The target is a YceI family protein from a Xanthomonadales bacterium: MGNRHWQILAGSVLALALTGTATAADHRVSEEDSTLAFSGKVDGEAFDGQFHRFYGQIRFDADDLAKTHFAIDIETGSVDTDSSERDEALATPEWFNSALFPAARFEAEGARVDGDGYRSDGQLTIRGRPRPVSLHYALSEDGSRLRGSARLNRIDWGLGGDDWADDEMVAHAVEVRVDVQLR

The starting binder is a nanobody: QVQLVESGGGVVQAGGSLRLSCAASGSNFTITVAAWYRQAPGNVRRLVAAISVRGGITNYEDSVRGRFTISRDNAENTVSLQMNSLKPEDTAIYYCNVHYRNEDTGDFEESWGQGTQVTVSS

Folding the sequences together gives this model.
Amino acid sequence: MGNRHWQILAGSVLALALTGTATAADHRVSEEDSTLAFSGKVDGEAFDGQFHRFYGQIRFDADDLAKTHFAIDIETGSVDTDSSERDEALATPEWFNSALFPAARFEAEGARVDGDGYRSDGQLTIRGRPRPVSLHYALSEDGSRLRGSARLNRIDWGLGGDDWADDEMVAHAVEVRVDVQLR
Amino acid sequence: QVQLVESGGGVVQAGGSLRLSCAASGSNFTITVAAWYRQAPGNVRRLVAAISVRGGITNYEDSVRGRFTISRDNAENTVSLQMNSLKPEDTAIYYCNVHYRNEDTGDFEESWGQGTQVTVSS
Repeated sequence: MGNRHWQILAGSVLALALTGTATAADHRVSEEDSTLAFSGKVDGEAFDGQFHRFYGQIRFDADDLAKTHFAIDIETGSVDTDSSERDEALATPEWFNSALFPAARFEAEGARVDGDGYRSDGQLTIRGRPRPVSLHYALSEDGSRLRGSARLNRIDWGLGGDDWADDEMVAHAVEVRVDVQLR
Repeated sequence: QVQLVESGGGVVQAGGSLRLSCAASGSNFTITVAAWYRQAPGNVRRLVAAISVRGGITNYEDSVRGRFTISRDNAENTVSLQMNSLKPEDTAIYYCNVHYRNEDTGDFEESWGQGTQVTVSS
């Protein structure tokens, strides 16, 4: 629903007819002209990372938010924190275990208004473990870009293993930021 | 507990092909990752290929990349390994492995097959 929508203002002002069509479409997304980034902290120092390979589908339906849909695959071996040592550690069994779990996946159905933007509640699967994650986002005025964020607790997926289970050296909180071109 | 049955092993000449299959059975489970491992005589078991069941994203050990293809059939709960351009160095027992959610308990578990022998003659 929401492929066509006519807004007609009626009342004592008489006959201000607003004509418009809103068209919902399935958008393909990928790393092209887009970013999927995150921030963490090691020994109190922030670092940034990104994934160089991700792709999937986003449907955003402003006229029927219940029809909004996310299905995104993220290649965990494509992580880049500008540190080859950190990137190698992130691929190991204690972290992403990228050899065995080559993909993380975000899926969500529906959206709701949240402040000046939207929220979609979904599942993020890392290391084969789906956990609830809320994505907070907004679209550009022309609807061609989606910018959003999520806050994660890495322990929900066992990231860091037993050796890094506490937050003394590696913080539990991870901030995720997305800026994607909707094609 | 999910049970895995491998098939398709055997003896083949160098340069030949084999297709391994792994059938998963059990009650109320959802596979998240499937993999093939191999163990050559006197060596440790090593990962050969892995596939995430949703999304179909794969990874391969370097020595098999371009020659082996892992694939899945979610309707039949099977995982396959197509092995082309086989070399004597590929001789090993091949094991199927799956990671899954037990939908009755909510636990994440893994299962292993019993192994199937692949022998590549020079």

The site combines target strand residues, including Y55, D73, E75, A103, R105, E107 and R129 to R131, with loop residues S98 to P102 and G128. The binder's V33, L47, A50 and H99 gather around the target's hydrophobic L100, while CDR2 reaches the strands and CDR3 lies by G128 to P130. Both chains are numbered sequentially, not by an antibody scheme.

Every structure and binding effect here, however plausible, is computed rather than measured. Each round edits the reference, meaning the best design so far, and is compared with it.

## Round 1: A50S

A50S adds a hydroxyl to a CDR2 alanine that packs against the target's L100. Predicted binding is greatly reduced, and no reliable pose emerges. A polar group beside leucine probably gives up water without gaining a hydrogen-bond partner.

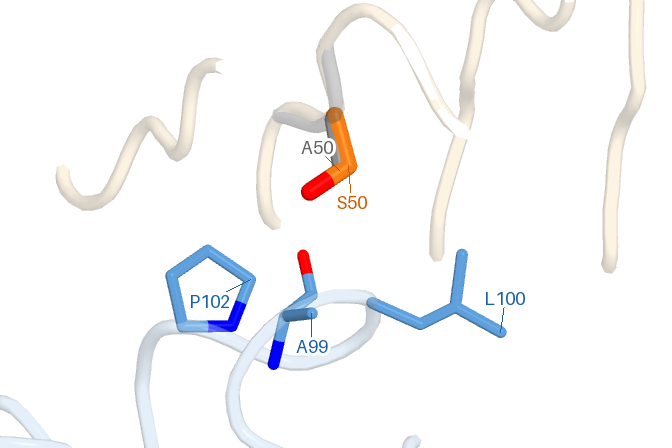
A50S overlaid on the reference pose near target A99, L100 and P102, with the old side chain gray, the new one orange and target residues blue. In every panel, a dashed line is a polar contact in that particular model; the discussion ignores those that don't recur across predictions.

## Round 2: N59A

In CDR2, N59 hydrogen-bonds to the backbone of the target's A99, and N59A removes its amide. The variant is much less likely to bind, by the model, and cannot be placed with confidence. Alanine's methyl cannot make that bond, which may help anchor the binder.

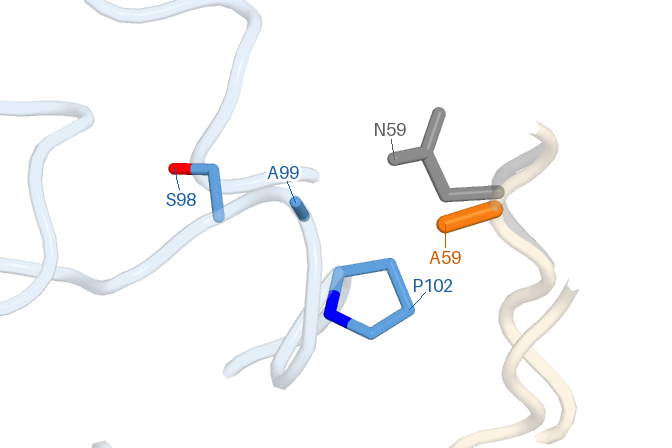
N59A overlaid on the reference pose near target S98, A99 and P102.

## Round 3: T58N

T58N changes a CDR2 threonine that only grazes the target's P102. Predicted binding is sharply reduced, leaving the pose uncertain. So light a contact does not explain this; perhaps the β-branched threonine supports the binder's local shape.

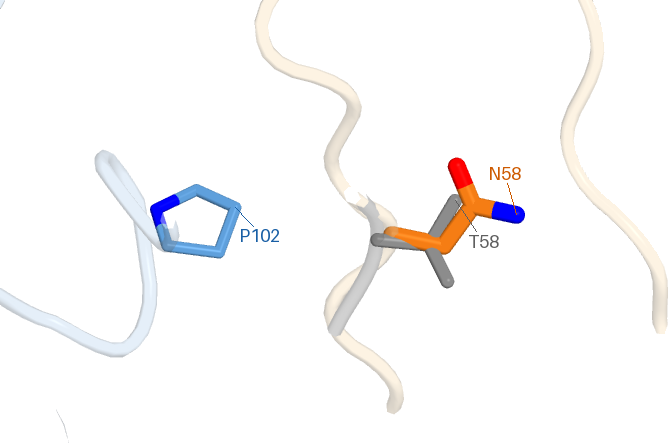
T58N overlaid on the reference pose beside target P102.

## Round 4: T32I and R54F

T32I replaces a CDR1 threonine resting on the target's G128. R54F replaces a CDR2 arginine that forms a salt bridge with target E107 and packs against R105 despite their like charges. Together they leave predicted binding much reduced, with no dependable pose. Phenylalanine cannot keep the salt bridge and isoleucine lacks a hydroxyl, but their effects cannot be separated.

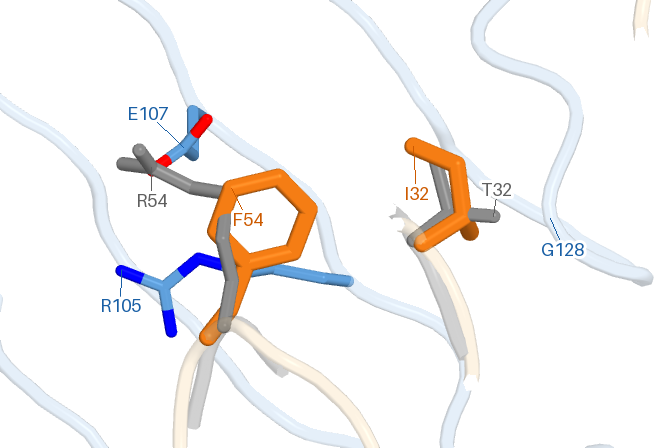
R54F and T32I overlaid on the reference pose near target R105, E107 and G128.

## Round 5: T32Y and F108Y

T32Y puts a ring where threonine meets the target's G128, and F108Y adds a hydroxyl to the CDR3 ring lying on G128, R129 and P130. By the model, this design is far less likely to bind, and its placement is unresolved. The tyrosines may crowd the same patch, though either alone could be responsible.

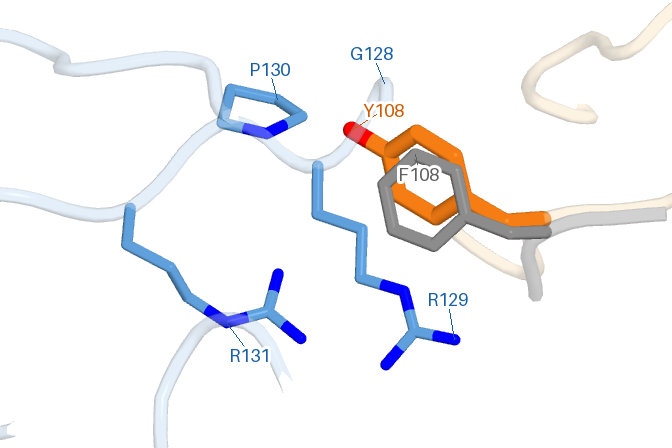
F108Y overlaid on the reference pose near target G128, R129, P130 and R131.

## Round 6: T58Y

T58Y brings a large aromatic side chain to the binder position that brushes the target's P102. The result is a large reduction in predicted binding and no trustworthy pose. As with asparagine, the contacts offer little explanation, and losing threonine may matter more than what replaces it.

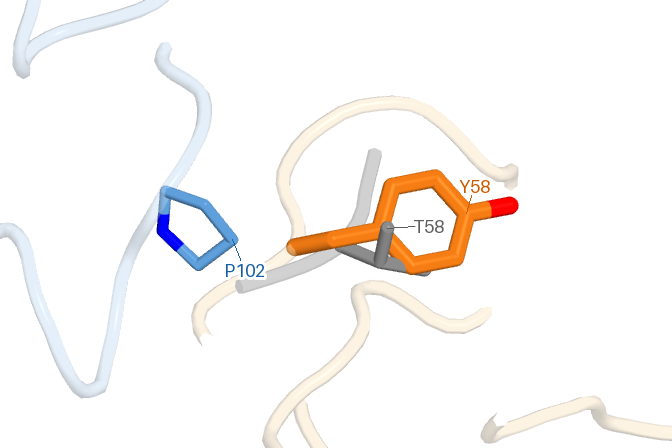
T58Y overlaid on the reference pose beside target P102.

## Round 7: I57L

I57 in CDR2 packs against the target's Y55, D73, E75, P102 and A103. I57L keeps its size and hydrophobicity but moves the branch point. Predicted binding is strongly reduced, and the model settles on no clear arrangement. A side chain with neighbours all around probably needs the matching shape as well as the matching chemistry.

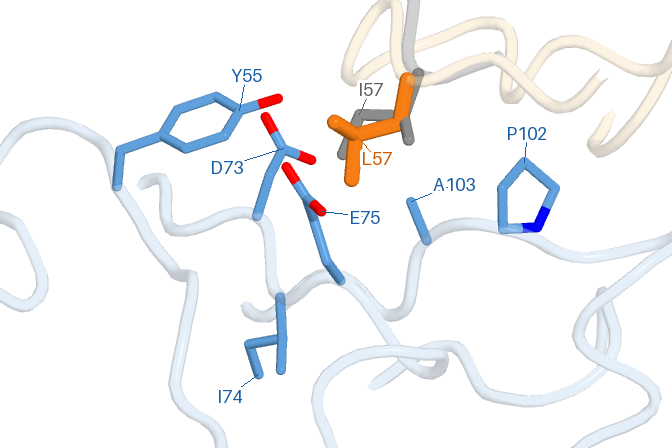
I57L with target Y55, D73, I74, E75, P102 and A103.

## Round 8: F108M

F108M exchanges the CDR3 ring on the target's G128, R129 and P130 for a flexible, unbranched side chain. Predicted binding is improved, and this design becomes the reference. M108 packs on R129 and P130 but not G128. Methionine may follow the proline ring and the arginine's hydrocarbon stem more easily than a rigid ring does.

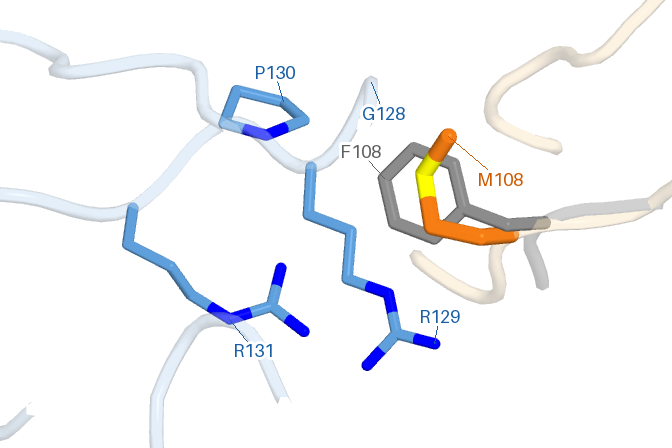
F108M with target G128, R129, P130 and R131.

## Round 9: T58E

T58E places a negative charge where the binder's threonine skims the target's P102. The design is far less likely to bind, by the model, which finds no convincing pose. Amide, aromatic and acidic replacements now agree, suggesting a structural role for threonine that its target contact does not reveal.

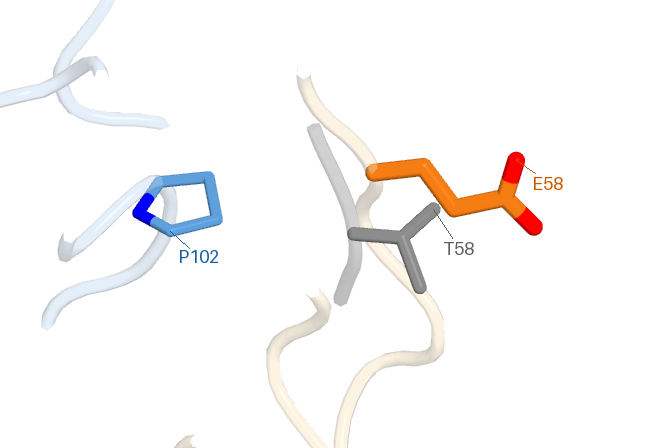
T58E beside target P102.

## Round 10: G55N

G55 in CDR2 lightly touches the target's D73 and R105, and G55N gives it an amide side chain. Predicted binding is heavily reduced, with the pose left in doubt. The gap beside these target residues may be too tight for asparagine.

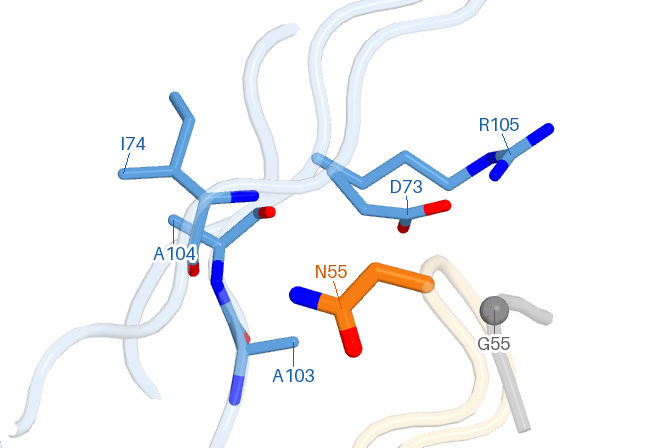
G55N overlaid on the reference pose near target D73, I74, A103, A104 and R105.

## Round 11: R101L and G106D

Both edits lie in CDR3. R101L replaces an arginine in glancing contact with the target's P130, and G106D replaces a glycine with no consistent target contact. The pair is more likely to bind, by the model, and both edits join the reference.

L101 still only grazes P130 and D106 has no steady partner, but the binder's M108 now also packs on G128. The loop may sit differently, and a more negative CDR3 may suit the target's R129 and R131. Neither edit can be credited alone.

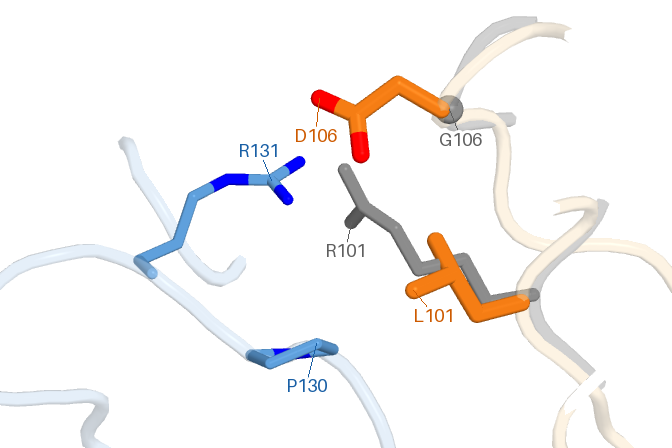
R101L and G106D with target P130 and R131.

## Round 12: A50P

A50P puts proline in place of the binder alanine that meets the target's L100. Predicted binding is reduced by a wide margin, and no pose is credible. Proline is nonpolar, but it adds bulk and removes a backbone NH, so it may disturb both the packing and the binder's strand.

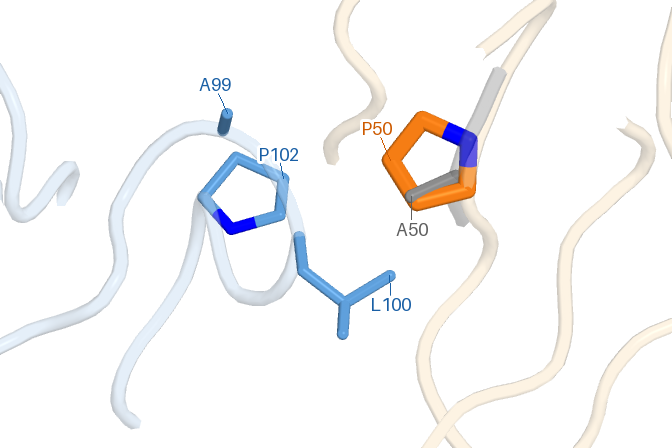
A50P with target A99, L100 and P102.

## Round 13: R54S and N59K

R54S shortens the binder arginine that pairs with target E107 and lies against R105. N59K replaces the asparagine that bonds to A99's backbone and, in this reference, packs on P102. The model makes this variant much less likely to bind and cannot position it reliably. Serine cannot form the salt bridge, and lysine probably overshoots the backbone bond. The N59A result suggests that the second loss could suffice.

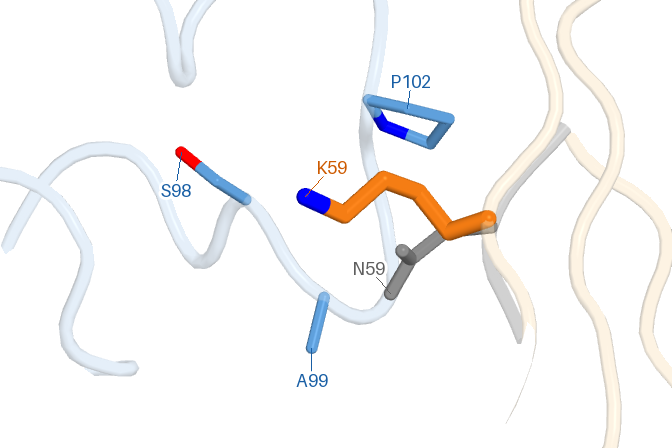
N59K with target S98, A99 and P102.

## Round 14: G55S

G55S adds a small polar side chain to the binder glycine that just reaches the target's D73 and R105. This time predicted binding is improved, and S55 is carried into the reference. It packs against D73. Serine seems short enough to fill a gap that asparagine overfills, and its hydroxyl suits the charged surroundings, although no hydrogen bond is seen.

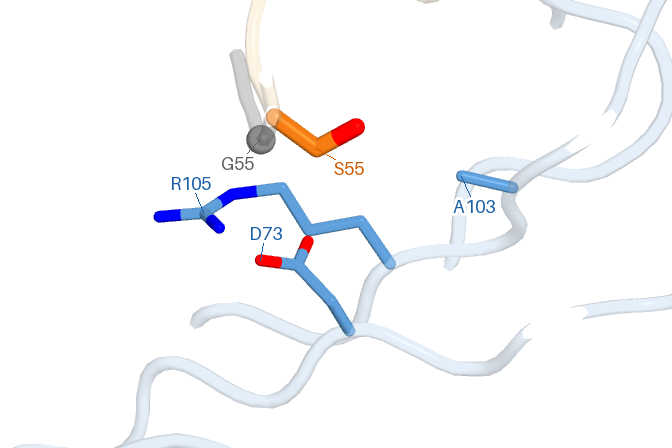
G55S with target D73, A103 and R105.

## Round 15: A50V and D106T

A50V enlarges the binder's contact with target L100. D106T removes a CDR3 carboxylate that, in the current reference, forms a salt bridge with target R131. The combination leaves predicted binding greatly reduced and the pose undetermined. Valine may crowd L100, consistent with the other replacements of A50, but the lost salt bridge could also be responsible.

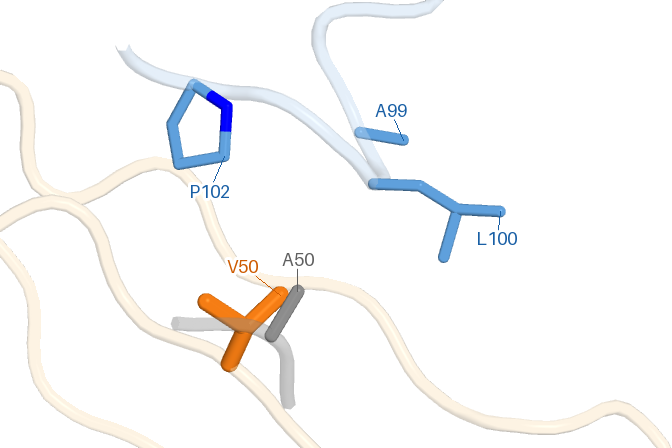
A50V with target A99, L100 and P102.

## Round 16: T30R

T30R introduces a long, positive side chain at a CDR1 position with no lasting target contact. Predicted binding is essentially unchanged, so the reference keeps T30. The arginine merely brushes the target's P130 and probably stays mostly in solvent, where it adds or costs little.

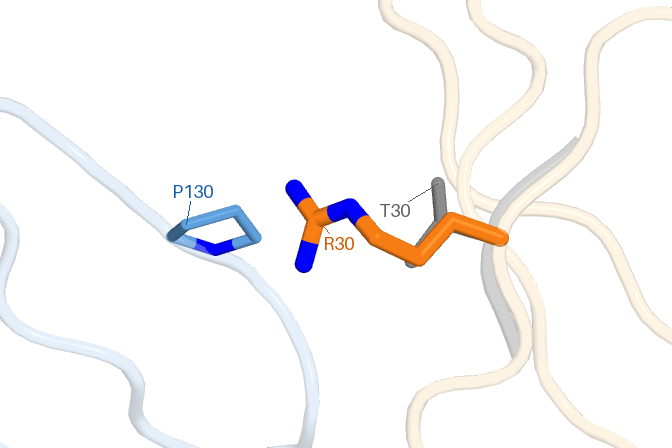
T30R beside target P130.

## Round 17: S52A and S55T

S52A removes a CDR2 hydroxyl from a residue that hydrogen-bonds to the backbone of target A103. S55T adds a methyl to the serine packed on D73. By the model, the variant is far less likely to bind, and it has no well-defined pose. A lost hydrogen bond and crowding at position 55 are both plausible, and this round cannot distinguish them.

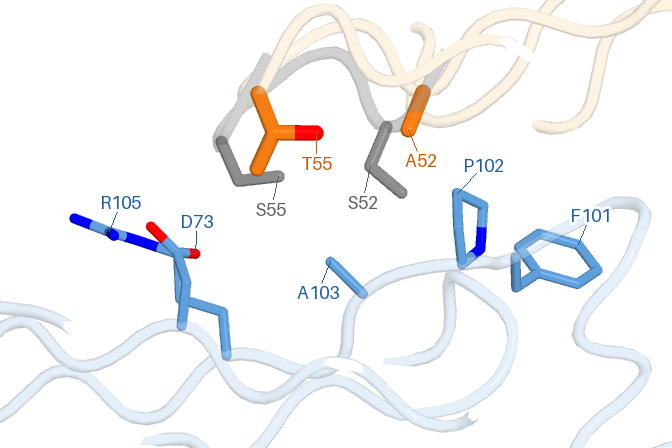
S55T and S52A with target D73, F101, P102, A103 and R105.

## Round 18: N59W

N59W substitutes a bulky indole for the binder amide that bonds to target A99's backbone and packs on A99 and P102. Predicted binding is severely reduced, with no secure placement. Tryptophan can donate a hydrogen bond, but probably not from the same spot. Along with alanine and lysine, it points to a need for asparagine's reach and geometry.

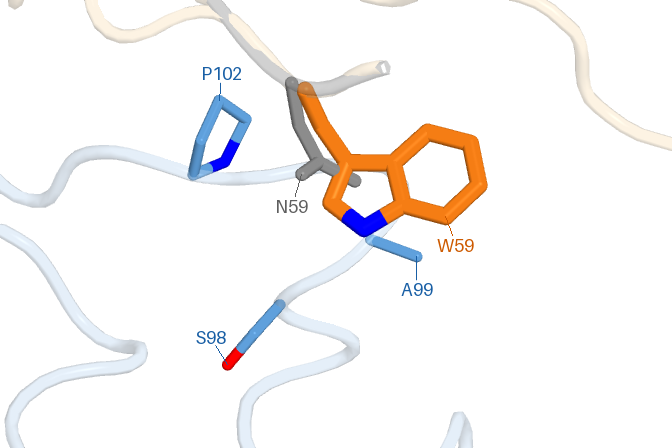
N59W overlaid on the reference pose near target S98, A99 and P102.

## The resulting design

The best design overall is the reference from round 14, carrying G55S, R101L, G106D and F108M. Its predicted binding is greatly improved over the start, and its interface is modelled with confidence.

Its sequence is: QVQLVESGGGVVQAGGSLRLSCAASGSNFTITVAAWYRQAPGNVRRLVAAISVRSGITNYEDSVRGRFTISRDNAENTVSLQMNSLKPEDTAIYYCNVHYLNEDTDDMEESWGQGTQVTVSS

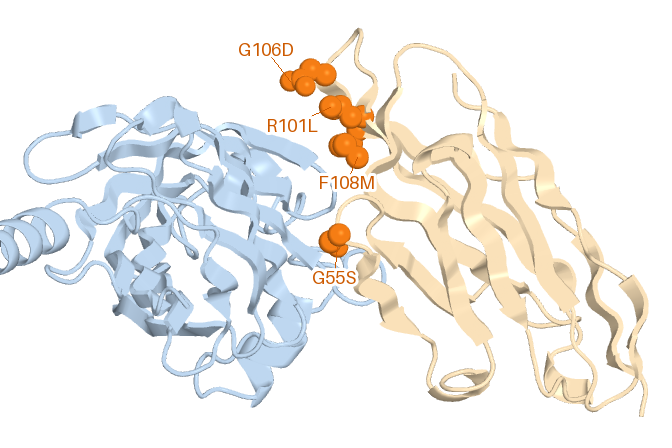
The whole final complex, with the target pale blue, the binder pale orange and side chains that differ from the start as orange spheres.

## What this target wants

The predictions favor a close nonpolar fit around the target's L100 and F101, supplied by the binder's V33, L47, A50 and H99. Of these, only A50 is tested, and polarity or extra bulk there is disfavored.

In CDR2, they favor isoleucine at 57 against target Y55, D73, P102 and A103, asparagine at 59 for the A99 backbone, and serine, but apparently nothing larger, at 55 beside D73. T58 is worth keeping despite its slight contact. The binder's S52 bonds to the A103 backbone, R54 pairs with E107, and T32 bonds to the G128 backbone in the final model. Keeping these three is prudent, though each is edited only in a pair.

In CDR3, the predictions favor flexible methionine at 108 against target G128 and R129, and L101 together with D106, whose carboxylate meets R131. Binder position 30 appears to have little influence. Above all, they argue against crowding the snug positions, removing partners for the target's backbone, or assuming that a swap as mild as isoleucine to leucine is harmless.